# A nanobody against UPF0235 protein FJM51_12160

The target was UPF0235 protein FJM51_12160, from Paracoccaceae.

Target sequence: MARQPPAPTAPRPWKEVPGGVELAVRLTPRGGRAAIDGLAEAGGQPVLRVRVSAPPVEGAANAALIACLSDLLGLPRSAITLLAGERARVKRLRLLAPGIAERLEAIAAGL

Starting nanobody (VHH), numbered sequentially along the chain: EVQLVESGGGVVQPGGSLRLSCVASRIIVSLYSMAWYRQTPGNQRDWLATIAKDGRLYYADSVKGRFTVSRDNAKNTVYLQMNSLRPEDTALYYCRDMRKLYWGQGTLVTVSS

Here is the predicted structure of the unmutated complex.
Amino acid sequence: MARQPPAPTAPRPWKEVPGGVELAVRLTPRGGRAAIDGLAEAGGQPVLRVRVSAPPVEGAANAALIACLSDLLGLPRSAITLLAGERARVKRLRLLAPGIAERLEAIAAGL
Amino acid sequence: EVQLVESGGGVVQPGGSLRLSCVASRIIVSLYSMAWYRQTPGNQRDWLATIAKDGRLYYADSVKGRFTVSRDNAKNTVYLQMNSLRPEDTALYYCRDMRKLYWGQGTLVTVSS
């Protein structure tokens, strides 16, 4: 069984839910090679800054975000659901996978 | 550009061990969370292990107790020690800075009798 990491020192852009997390992302289309750029706030809420190369056409950018998160976190695309923000820069996603909060903490610890 | 070169793969029997190396250029591995992934044909890359910037270690359940991630800052290298290897560990193995989606060629590990 995995050892829980220490409590985070800064607010996290995700919250645990049954079976996974809900994650808040601020997406930058046409941002070059896909990457996590850091942590930030949008409207007082913590967000994960993510950029993708896809154009700012809603379907393309959203699909690229899901593919990016799938690759970064090592989970199938079907485990990732866009919950809100289909037409907005700030998006909320549900990620359903065992240990996903731990994987996200590993990313945040490197930011 | 950042380059990450994986090596140390090979063919081993079940129960065997291998140590994979990831040599980095144009990135200092101690300043970022570095991770190992693996991929089988037709599937997405699976996350296996991370050594965080602050030294904390994280493992996927499938490899916990068998794999150990470490780094040697003087050599700018990240390692994956793989013990008690099983046929299902057969895959192409990659290392990466967890912030950015760039992949090298990987190193192939084959576990078969």
């Amino acid at each position: 069984m995995a050892r829980q990491p220490p409590a985070p020192t800064a607010p996290r852009p995700w919250k645990e839910v049954p079976g996974g997390v809900e994650l808040a992302v601020r997406l930058t289309p046409r941002g070059g090679r896909a990457a996590i750029d850091g942590l930030a706030e949008a409207g007082g809420q913590p967000v994960l800054r993510v950029r993708v190369s896809a154009p700012p056409v809603e379907g393309a950018a959203n699909a690229a975000l899901i593919a990016c998160l799938s690759d970064l976190l090592g989970l199938p695309r079907s485990a990732i659901t866009l919950l809100a923000g289909e037409r907005a820069r700030v998006k909320r996603l549900r990620l359903l996978a065992p240990g996903i909060a731990e994987r996200l903490e590993a990313i945040a610890a490197g930011l | 550009e950042v380059q990450l070169v994986e090596s140390g793969g090979g063919v081993v029997q079940p129960g065997g061990s291998l140590r994979l190396s990831c040599v980095a250029s144009r990135i200092i591995v101690s300043l970022y969370s570095m991770a190992w992934y693996r991929q089988t044909p037709g599937n997405q890359r699976d996350w296996l292990a991370t050594i965080a910037k602050d030294g904390r270690l994280y493992y996927a359940d499938s490899v916990k107790g068998r794999f150990t991630v470490s780094r040697d800052n003087a050599k700018n290298t990240v390692y994956l020690q793989m013990n008690s290897l099983r046929p299902e560990d057969t895959a192409l193995y990659y290392c990466r800075d967890m912030r950015k989606l760039y992949w090298g060629q990987g190193t192939l590990v084959t576990v078969s009798s």

All structures were predicted and all binding outcomes inferred from them; nothing was measured.

## The binder's three loops

The first mutant carried p.Tyr58Gly, which removed an aromatic side chain from CDR2. The starting design had no reliably modelled binding mode, so no contacts could be assigned to Tyr58. Predicted binding was essentially unchanged, and the starting design remained the incumbent, the best design so far. With the mutant's placement equally uncertain, the comparison said little about this position.

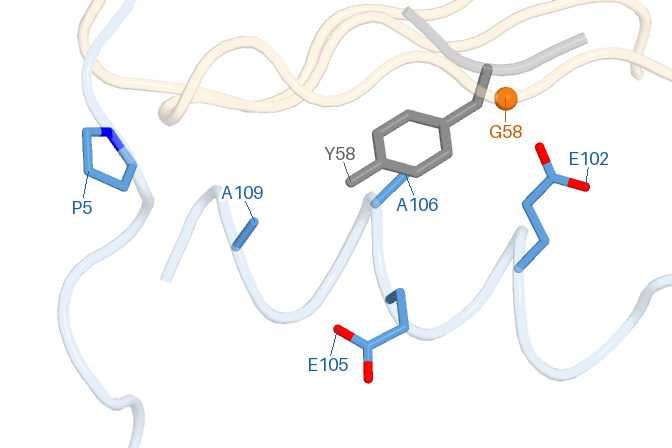
The p.Tyr58Gly substitution, with the old side chain in gray, the new one in orange, and target residues including Glu105, Ala106 and Ala109 in blue. Here and below, any dashes link polar atoms that lie close in one sampled model; the text counts only contacts that most of the models share.

The next mutant combined p.Ser33Gln in CDR1 with p.Arg96Trp and p.Leu101Gly in CDR3, at positions with no established partners. It came out behind in the prediction. It also lacked a dependable pose, leaving no contacts to explain the loss.

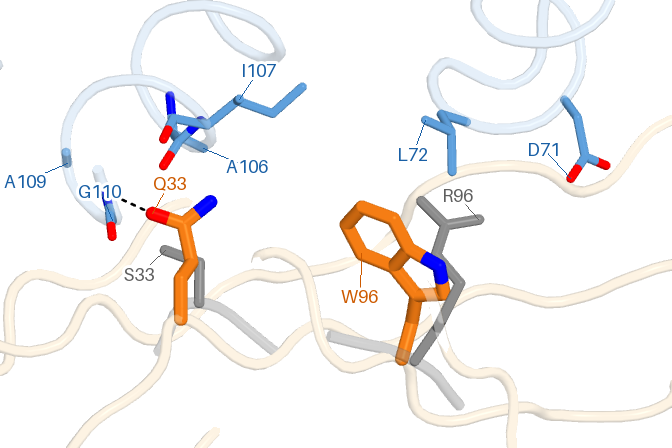
The p.Ser33Gln and p.Arg96Trp substitutions near target Asp71, Leu72, Ile107 and Gly110.

Three positive charges, none with a defined contact, were removed by p.Lys53Tyr and p.Arg56Ile in CDR2 and p.Lys100Val in CDR3. This mutant underperformed in silico. The complex remained unresolved, and so did the cause.

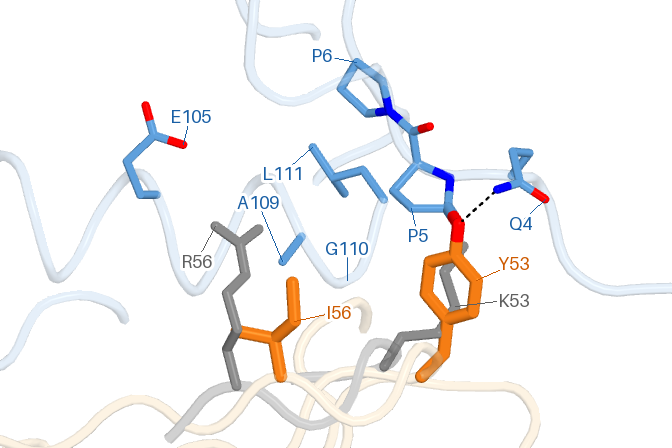
The p.Lys53Tyr and p.Arg56Ile substitutions with target Pro5, Glu105, Ala109 and Leu111.

## CDR3 and the target's helices

In CDR3, p.Met98Ile exchanged a flexible side chain with no assignable partner for a branched one. Predicted binding was stronger, and the mutant became the incumbent. The complex could now be modelled with confidence, with binder Ile98 resting against Ile107 in a target helix. The shorter, stiffer hydrocarbon probably fitted this nonpolar surface better than methionine had.

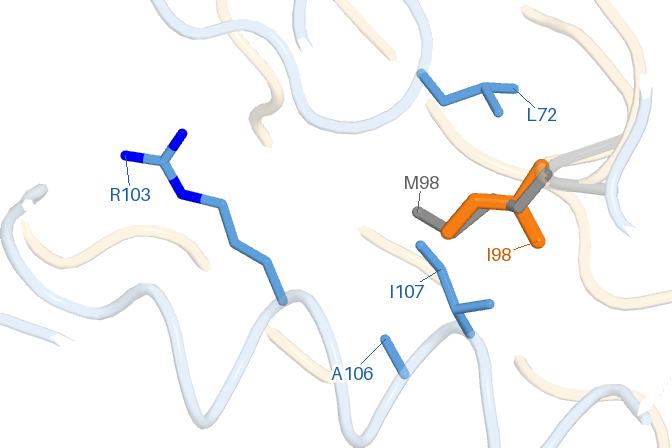
The p.Met98Ile substitution among target Leu72, Arg103, Ala106 and Ile107.

The substitutions p.Arg96Lys, p.Ile98Ser and p.Tyr102Phe were made together in CDR3. Arg96 had lain against target Leu72 and hydrogen-bonded to its backbone, Ile98 had touched target Ile107, and Tyr102 had leaned on target Arg33. The combination was predicted to impair binding severely, and the defined pose disappeared. Placing a small polar serine at a hydrophobic contact was a plausible cause, although the other substitutions could have contributed.

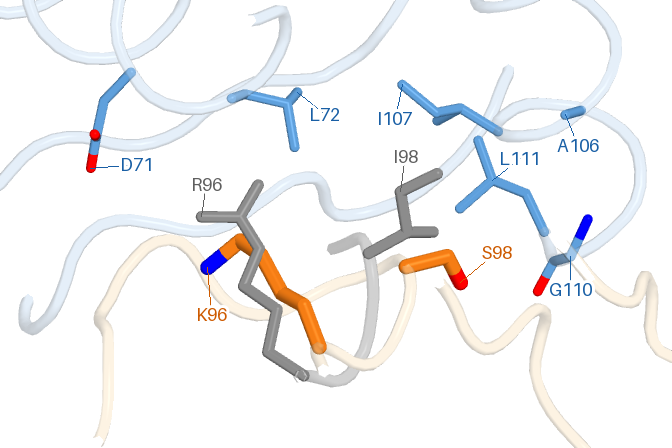
The p.Ile98Ser and p.Arg96Lys substitutions with target Asp71, Leu72 and Ile107.

Another mutant paired p.Lys53Thr with p.Leu101Asp. Lys53 had only grazed the target's C-terminal residues, whereas Leu101 had nestled among target Ala34, Cys68, Asp71 and Leu72, its backbone hydrogen-bonded to target Arg33. The pair came out far behind in the prediction, with no credible placement. A carboxylate at position 101 would probably have been costly to bury, especially beside the target's negative Asp71.

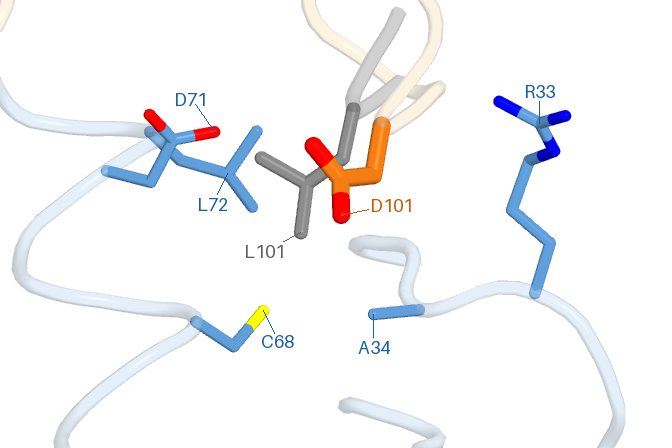
The p.Leu101Asp substitution among target Arg33, Ala34, Cys68, Asp71 and Leu72.

## The target's C-terminal helix

The single substitution p.Ser33Thr added a methyl group to a CDR1 residue that had hydrogen-bonded to the backbone of target Gly110. Predicted binding was weaker, and the binder no longer settled into a reliable position. Since threonine retained a hydroxyl, the likely difficulty was extra bulk close to the target's main chain.

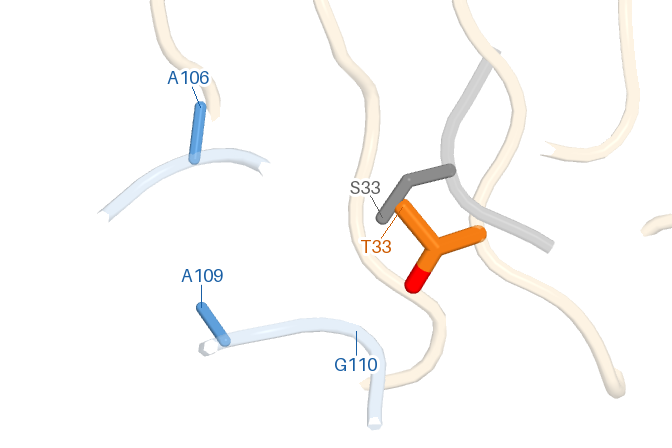
The p.Ser33Thr substitution beside target Ala106, Ala109 and Gly110.

In CDR2, p.Ala52Ile accompanied p.Tyr58Phe. Ala52 had scarcely reached target Ala109, while Tyr58 had covered target Ala106 and Ala109. The mutant outperformed the incumbent in silico and replaced it. Ile52 now pressed on target Ala109 and Gly110, Phe58 added target Glu105 to the ring's contacts, and framework Gln44 met target Pro76. The small alanine and glycine residues probably left an open helical face that suited larger nonpolar partners, though neither substitution was tested alone.

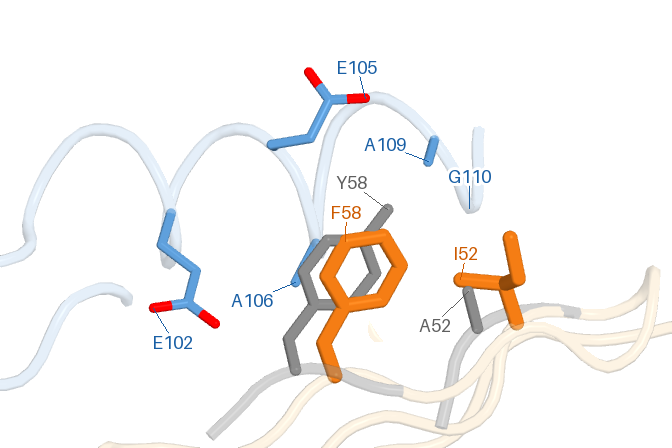
The p.Tyr58Phe and p.Ala52Ile substitutions along target Glu105, Ala106, Ala109 and Gly110.

## Between the target's strand and helices

Three consecutive CDR3 residues were altered by p.Arg99Ile, p.Lys100Tyr and p.Leu101Met. Arg99 had paired backbone to backbone with target Ile36 and touched target Leu111. Lys100 had no lasting partner, and Leu101 had contacted target Ala34, Ala35, Cys68 and Leu72. The set was predicted to impair binding. Ile99 nevertheless kept the arginine's contacts, Met101 also reached target Ile36, and the backbones of Tyr100 and Met101 bonded to target Arg33. Binder Ile98 lost touch with target Gly110, but the contacts offered no clear explanation.

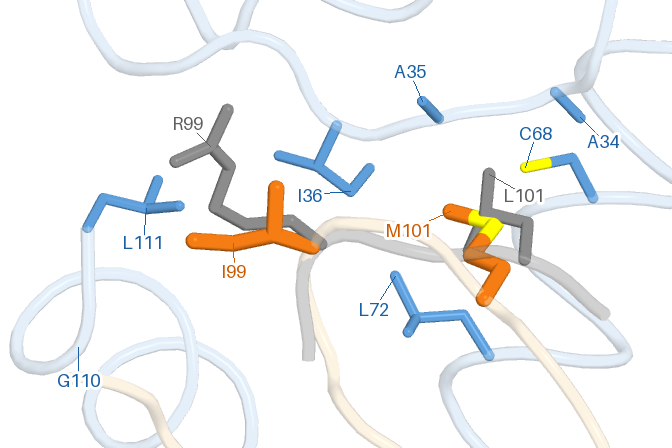
The p.Leu101Met and p.Arg99Ile substitutions with target Ala34, Ile36, Cys68, Leu72 and Leu111.

With p.Ile52Asn and p.Leu101Gln, amides replaced the hydrocarbons that had covered target Ala109 and Gly110 and the patch around target Ala34 and Leu72, respectively. Predicted binding was much weaker, and no trustworthy pose remained. These largely nonpolar surfaces presumably offered too little hydrogen bonding to repay an amide for shedding its water.

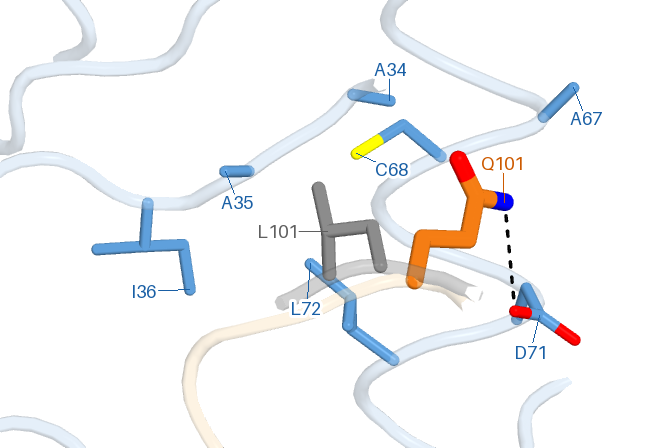
The p.Leu101Gln substitution among target Ala34, Ala35, Cys68 and Leu72.

The next mutant carried p.Lys53Arg, p.Lys100Leu and p.Leu101Val. Lys53 had brushed target Gly110 and Leu111, Lys100 had held no steady contact, and Leu101 had occupied the patch between target Ala34 and Leu72. It came out ahead in the prediction, and all three substitutions were carried forward. Arg53 hydrogen-bonded to the backbone of target Gly110 and Leu111, and Leu100 skimmed the nonpolar patch. Val101 formed a main-chain hydrogen bond with target Ala34 while touching target Asp71 and Leu72, and binder Arg96 took over a salt bridge to Asp71 from binder Arg45. The new polar contacts may have offset the smaller side chain at position 101.

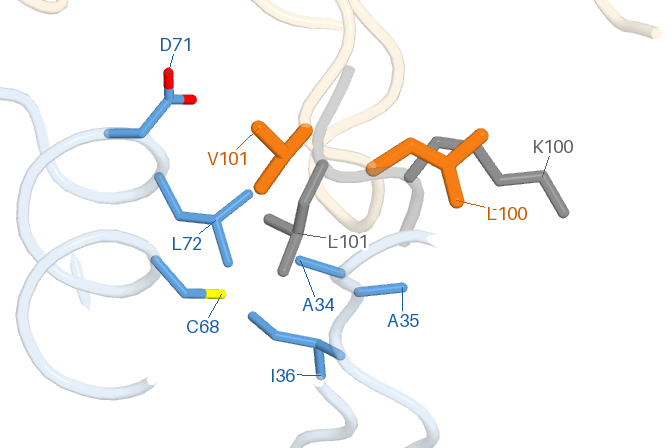
The p.Leu101Val and p.Lys100Leu substitutions near target Ala34, Ala35, Asp71 and Leu72.

Then p.Asp54Asn in CDR2 was combined with p.Val101Leu. Asp54 had no persistent partner, and Val101 had touched target Ala34, Asp71 and Leu72. The pair was predicted to improve binding and gave the new incumbent. Leu101 lay against target Ala35 and Ile36, with its backbone bonded to target Arg33. Binder Arg99 gained hydrogen bonds to the backbone of target Ile36 and Asp37, and binder Tyr102 to target Arg33, although binder Ser33 let go of target Gly110. Leucine's longer reach may have seated CDR3 better along the strand, but removing the charge at position 54 could also have mattered.

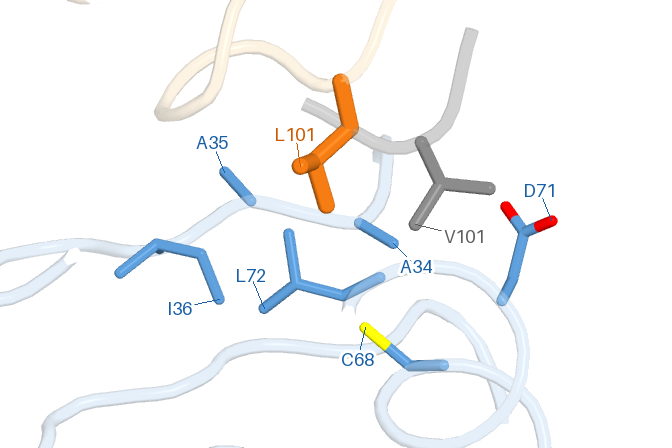
The p.Val101Leu substitution with target Ala34, Ala35, Ile36 and Leu72.

## CDR2, CDR3 and the interface rim

A further mutant combined p.Phe58Tyr, p.Ile98Val and p.Leu101Gly. Phe58 had covered target Glu105, Ala106 and Ala109, Ile98 had bridged target Leu72 and Ile107, and Leu101 had rested on the strand. It underperformed by a wide margin in silico. Tyr58 traded target Glu105 for Pro5, Val98 lost target Leu72, and Gly101 made only glancing contact. Binder Arg99 also lost its newly gained hydrogen bonds. Reduced hydrophobic packing by CDR3 probably outweighed the few contacts gained elsewhere.

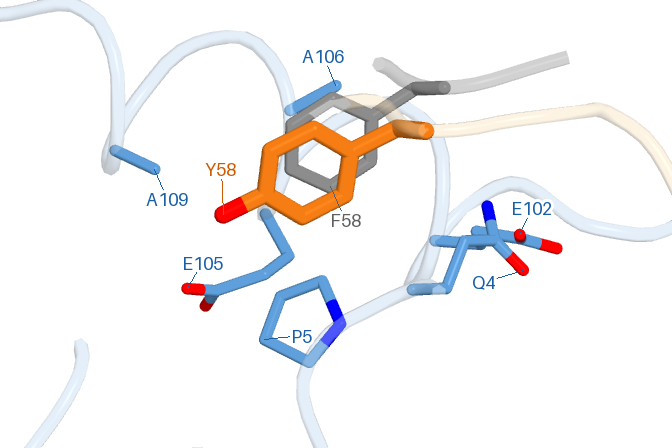
The p.Phe58Tyr substitution near target Pro5, Glu105, Ala106 and Ala109.

The pair p.Phe58Ile and p.Arg96Trp replaced the ring lying on the target's C-terminal helix and the arginine salt-bridged to target Asp71. Predicted binding was far weaker, and the complex could not be placed with confidence. Tryptophan could not supply the charge, and isoleucine lacked the ring's broad face, so either change might have been responsible.

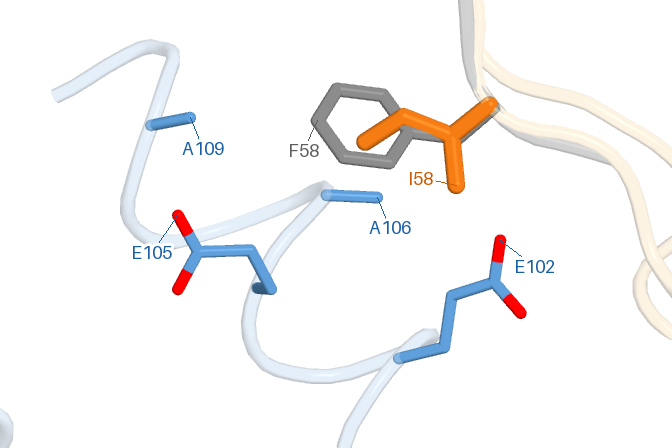
The p.Phe58Ile substitution laid onto the incumbent's pose, with target Glu102, Glu105, Ala106 and Ala109.

All three loops were changed by p.Leu31Glu, p.Ile52Ala and p.Arg99Ile. Leu31 had no stable contact, Ile52 had covered target Ala109 and Gly110, and Arg99 had bonded to target Ile36 and Asp37 while touching Leu111. The prediction put this mutant behind the incumbent. Ala52 reached only target Ala109, and Ile99 kept the backbone pairing and packing but lost the side-chain hydrogen bonds. A salt bridge formed between binder Arg56 and target Glu105, while one between binder Lys64 and target Glu102 disappeared. Thinner coverage of the helix was one possible cause.

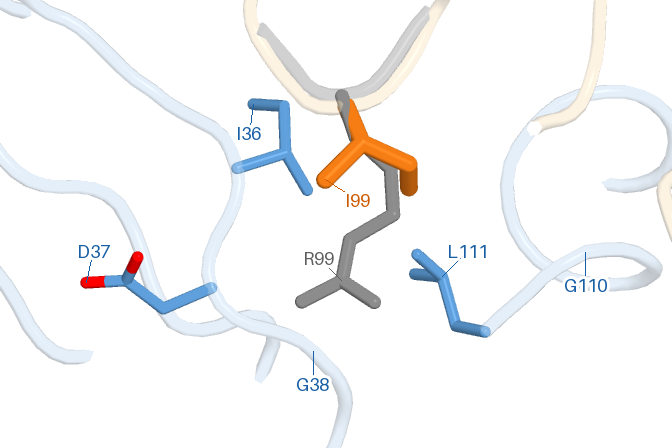
The p.Arg99Ile substitution beside target Ile36, Asp37, Gly110 and Leu111.

Next came p.Arg56Ile, p.Phe58Val and p.Arg99Gly. Arg56 had lightly touched target Glu105 and Ala109, Phe58 had lain on the same helix, and Arg99 had engaged target Ile36, Asp37 and Leu111. Together they were predicted to impair binding greatly, and no convincing pose emerged. Valine probably covered too little of the helix, while glycine may have loosened the backbone that paired with the strand.

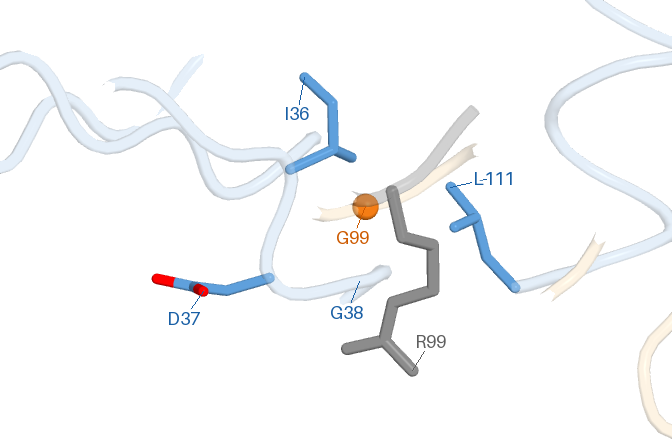
The p.Arg99Gly substitution with target Ile36, Asp37, Gly38 and Leu111.

On its own, p.Leu57Thr altered a CDR2 residue that had made no sustained contact. The mutant drew level in the prediction, and the incumbent was retained. Thr57 likewise found no partner, which probably explained the tolerance, although binder Tyr102 lost its hydrogen bond to target Arg33.

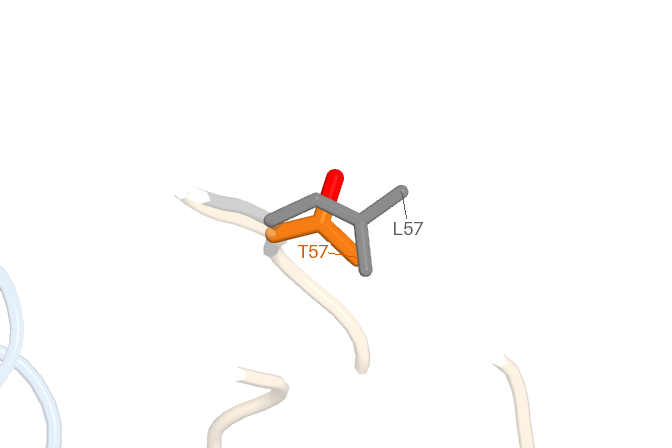
The p.Leu57Thr substitution, with no target residue near enough to be drawn.

Another mutant joined p.Tyr32Thr in CDR1 with p.Arg53Gly and p.Arg99Ile. In the incumbent, neither Tyr32 nor Arg53 had held a steady contact, while Arg99 had bonded to target Ile36 and Asp37 and touched Leu111. The mutant outperformed the incumbent in silico and succeeded it. Thr32 and Gly53 had no lasting partners, and Ile99 preserved the backbone pairing with target Ile36 and the contact with Leu111. The contacts did not explain the gain. Because p.Arg99Ile had also appeared in two mutants that fell behind, it could not be credited alone.

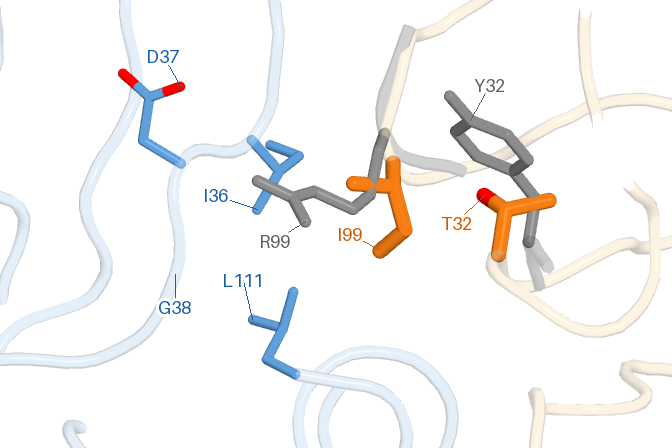
The p.Arg99Ile and p.Tyr32Thr substitutions with target Ile36, Asp37, Gly38 and Leu111.

## The interface as a whole

That mutant was the best design overall, with a confidently modelled interface and far stronger predicted binding than the start. It differed from the starting nanobody by p.Tyr32Thr, p.Ala52Ile, p.Lys53Gly, p.Asp54Asn, p.Tyr58Phe, p.Met98Ile, p.Arg99Ile and p.Lys100Leu.

Final sequence: EVQLVESGGGVVQPGGSLRLSCVASRIIVSLTSMAWYRQTPGNQRDWLATIIGNGRLFYADSVKGRFTVSRDNAKNTVYLQMNSLRPEDTALYYCRDIILLYWGQGTLVTVSS

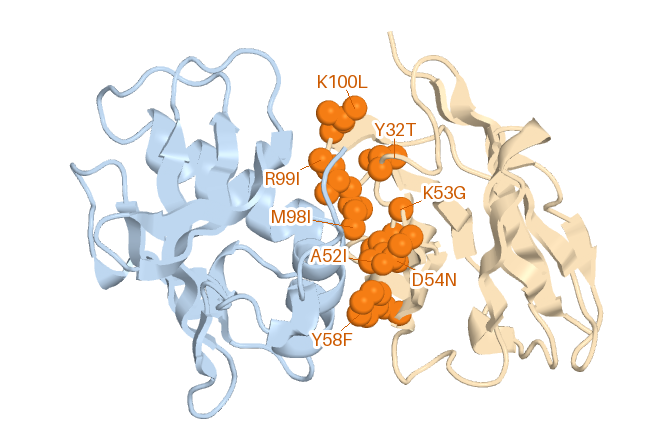
The whole final complex, with the target in pale blue, the binder in pale orange, and side chains that differ from the start as orange spheres.

The predictions favored nonpolar side chains sized to fit the target's helices and strand. Binder Ile98, the only substitution predicted to improve binding in isolation, spanned target Leu72 and Ile107. Binder Ile52 and Phe58 covered the C-terminal helix, and Leu101 lay across target Ala34 to Ile36. Position 99 accepted arginine or isoleucine, both of which kept the backbone pairing with target Ile36 and touched Leu111.

Polar contacts completed the favored interface. Binder Arg96 formed a salt bridge with target Asp71, which also hydrogen-bonded to framework Trp103. Binder Tyr102 bonded to target Arg33 and framework Tyr37 to the backbone of target Leu72, while framework Trp47 rested on target Arg103.

Mostly on the evidence of combined substitutions, the predictions disfavored polar or very small residues at binder positions 52, 98 and 101, aliphatic replacements for Phe58, glycine at 99, loss of Arg96 and enlargement of Ser33. They left more freedom at binder positions 32, 53, 54 and 57, outside the persistent contacts.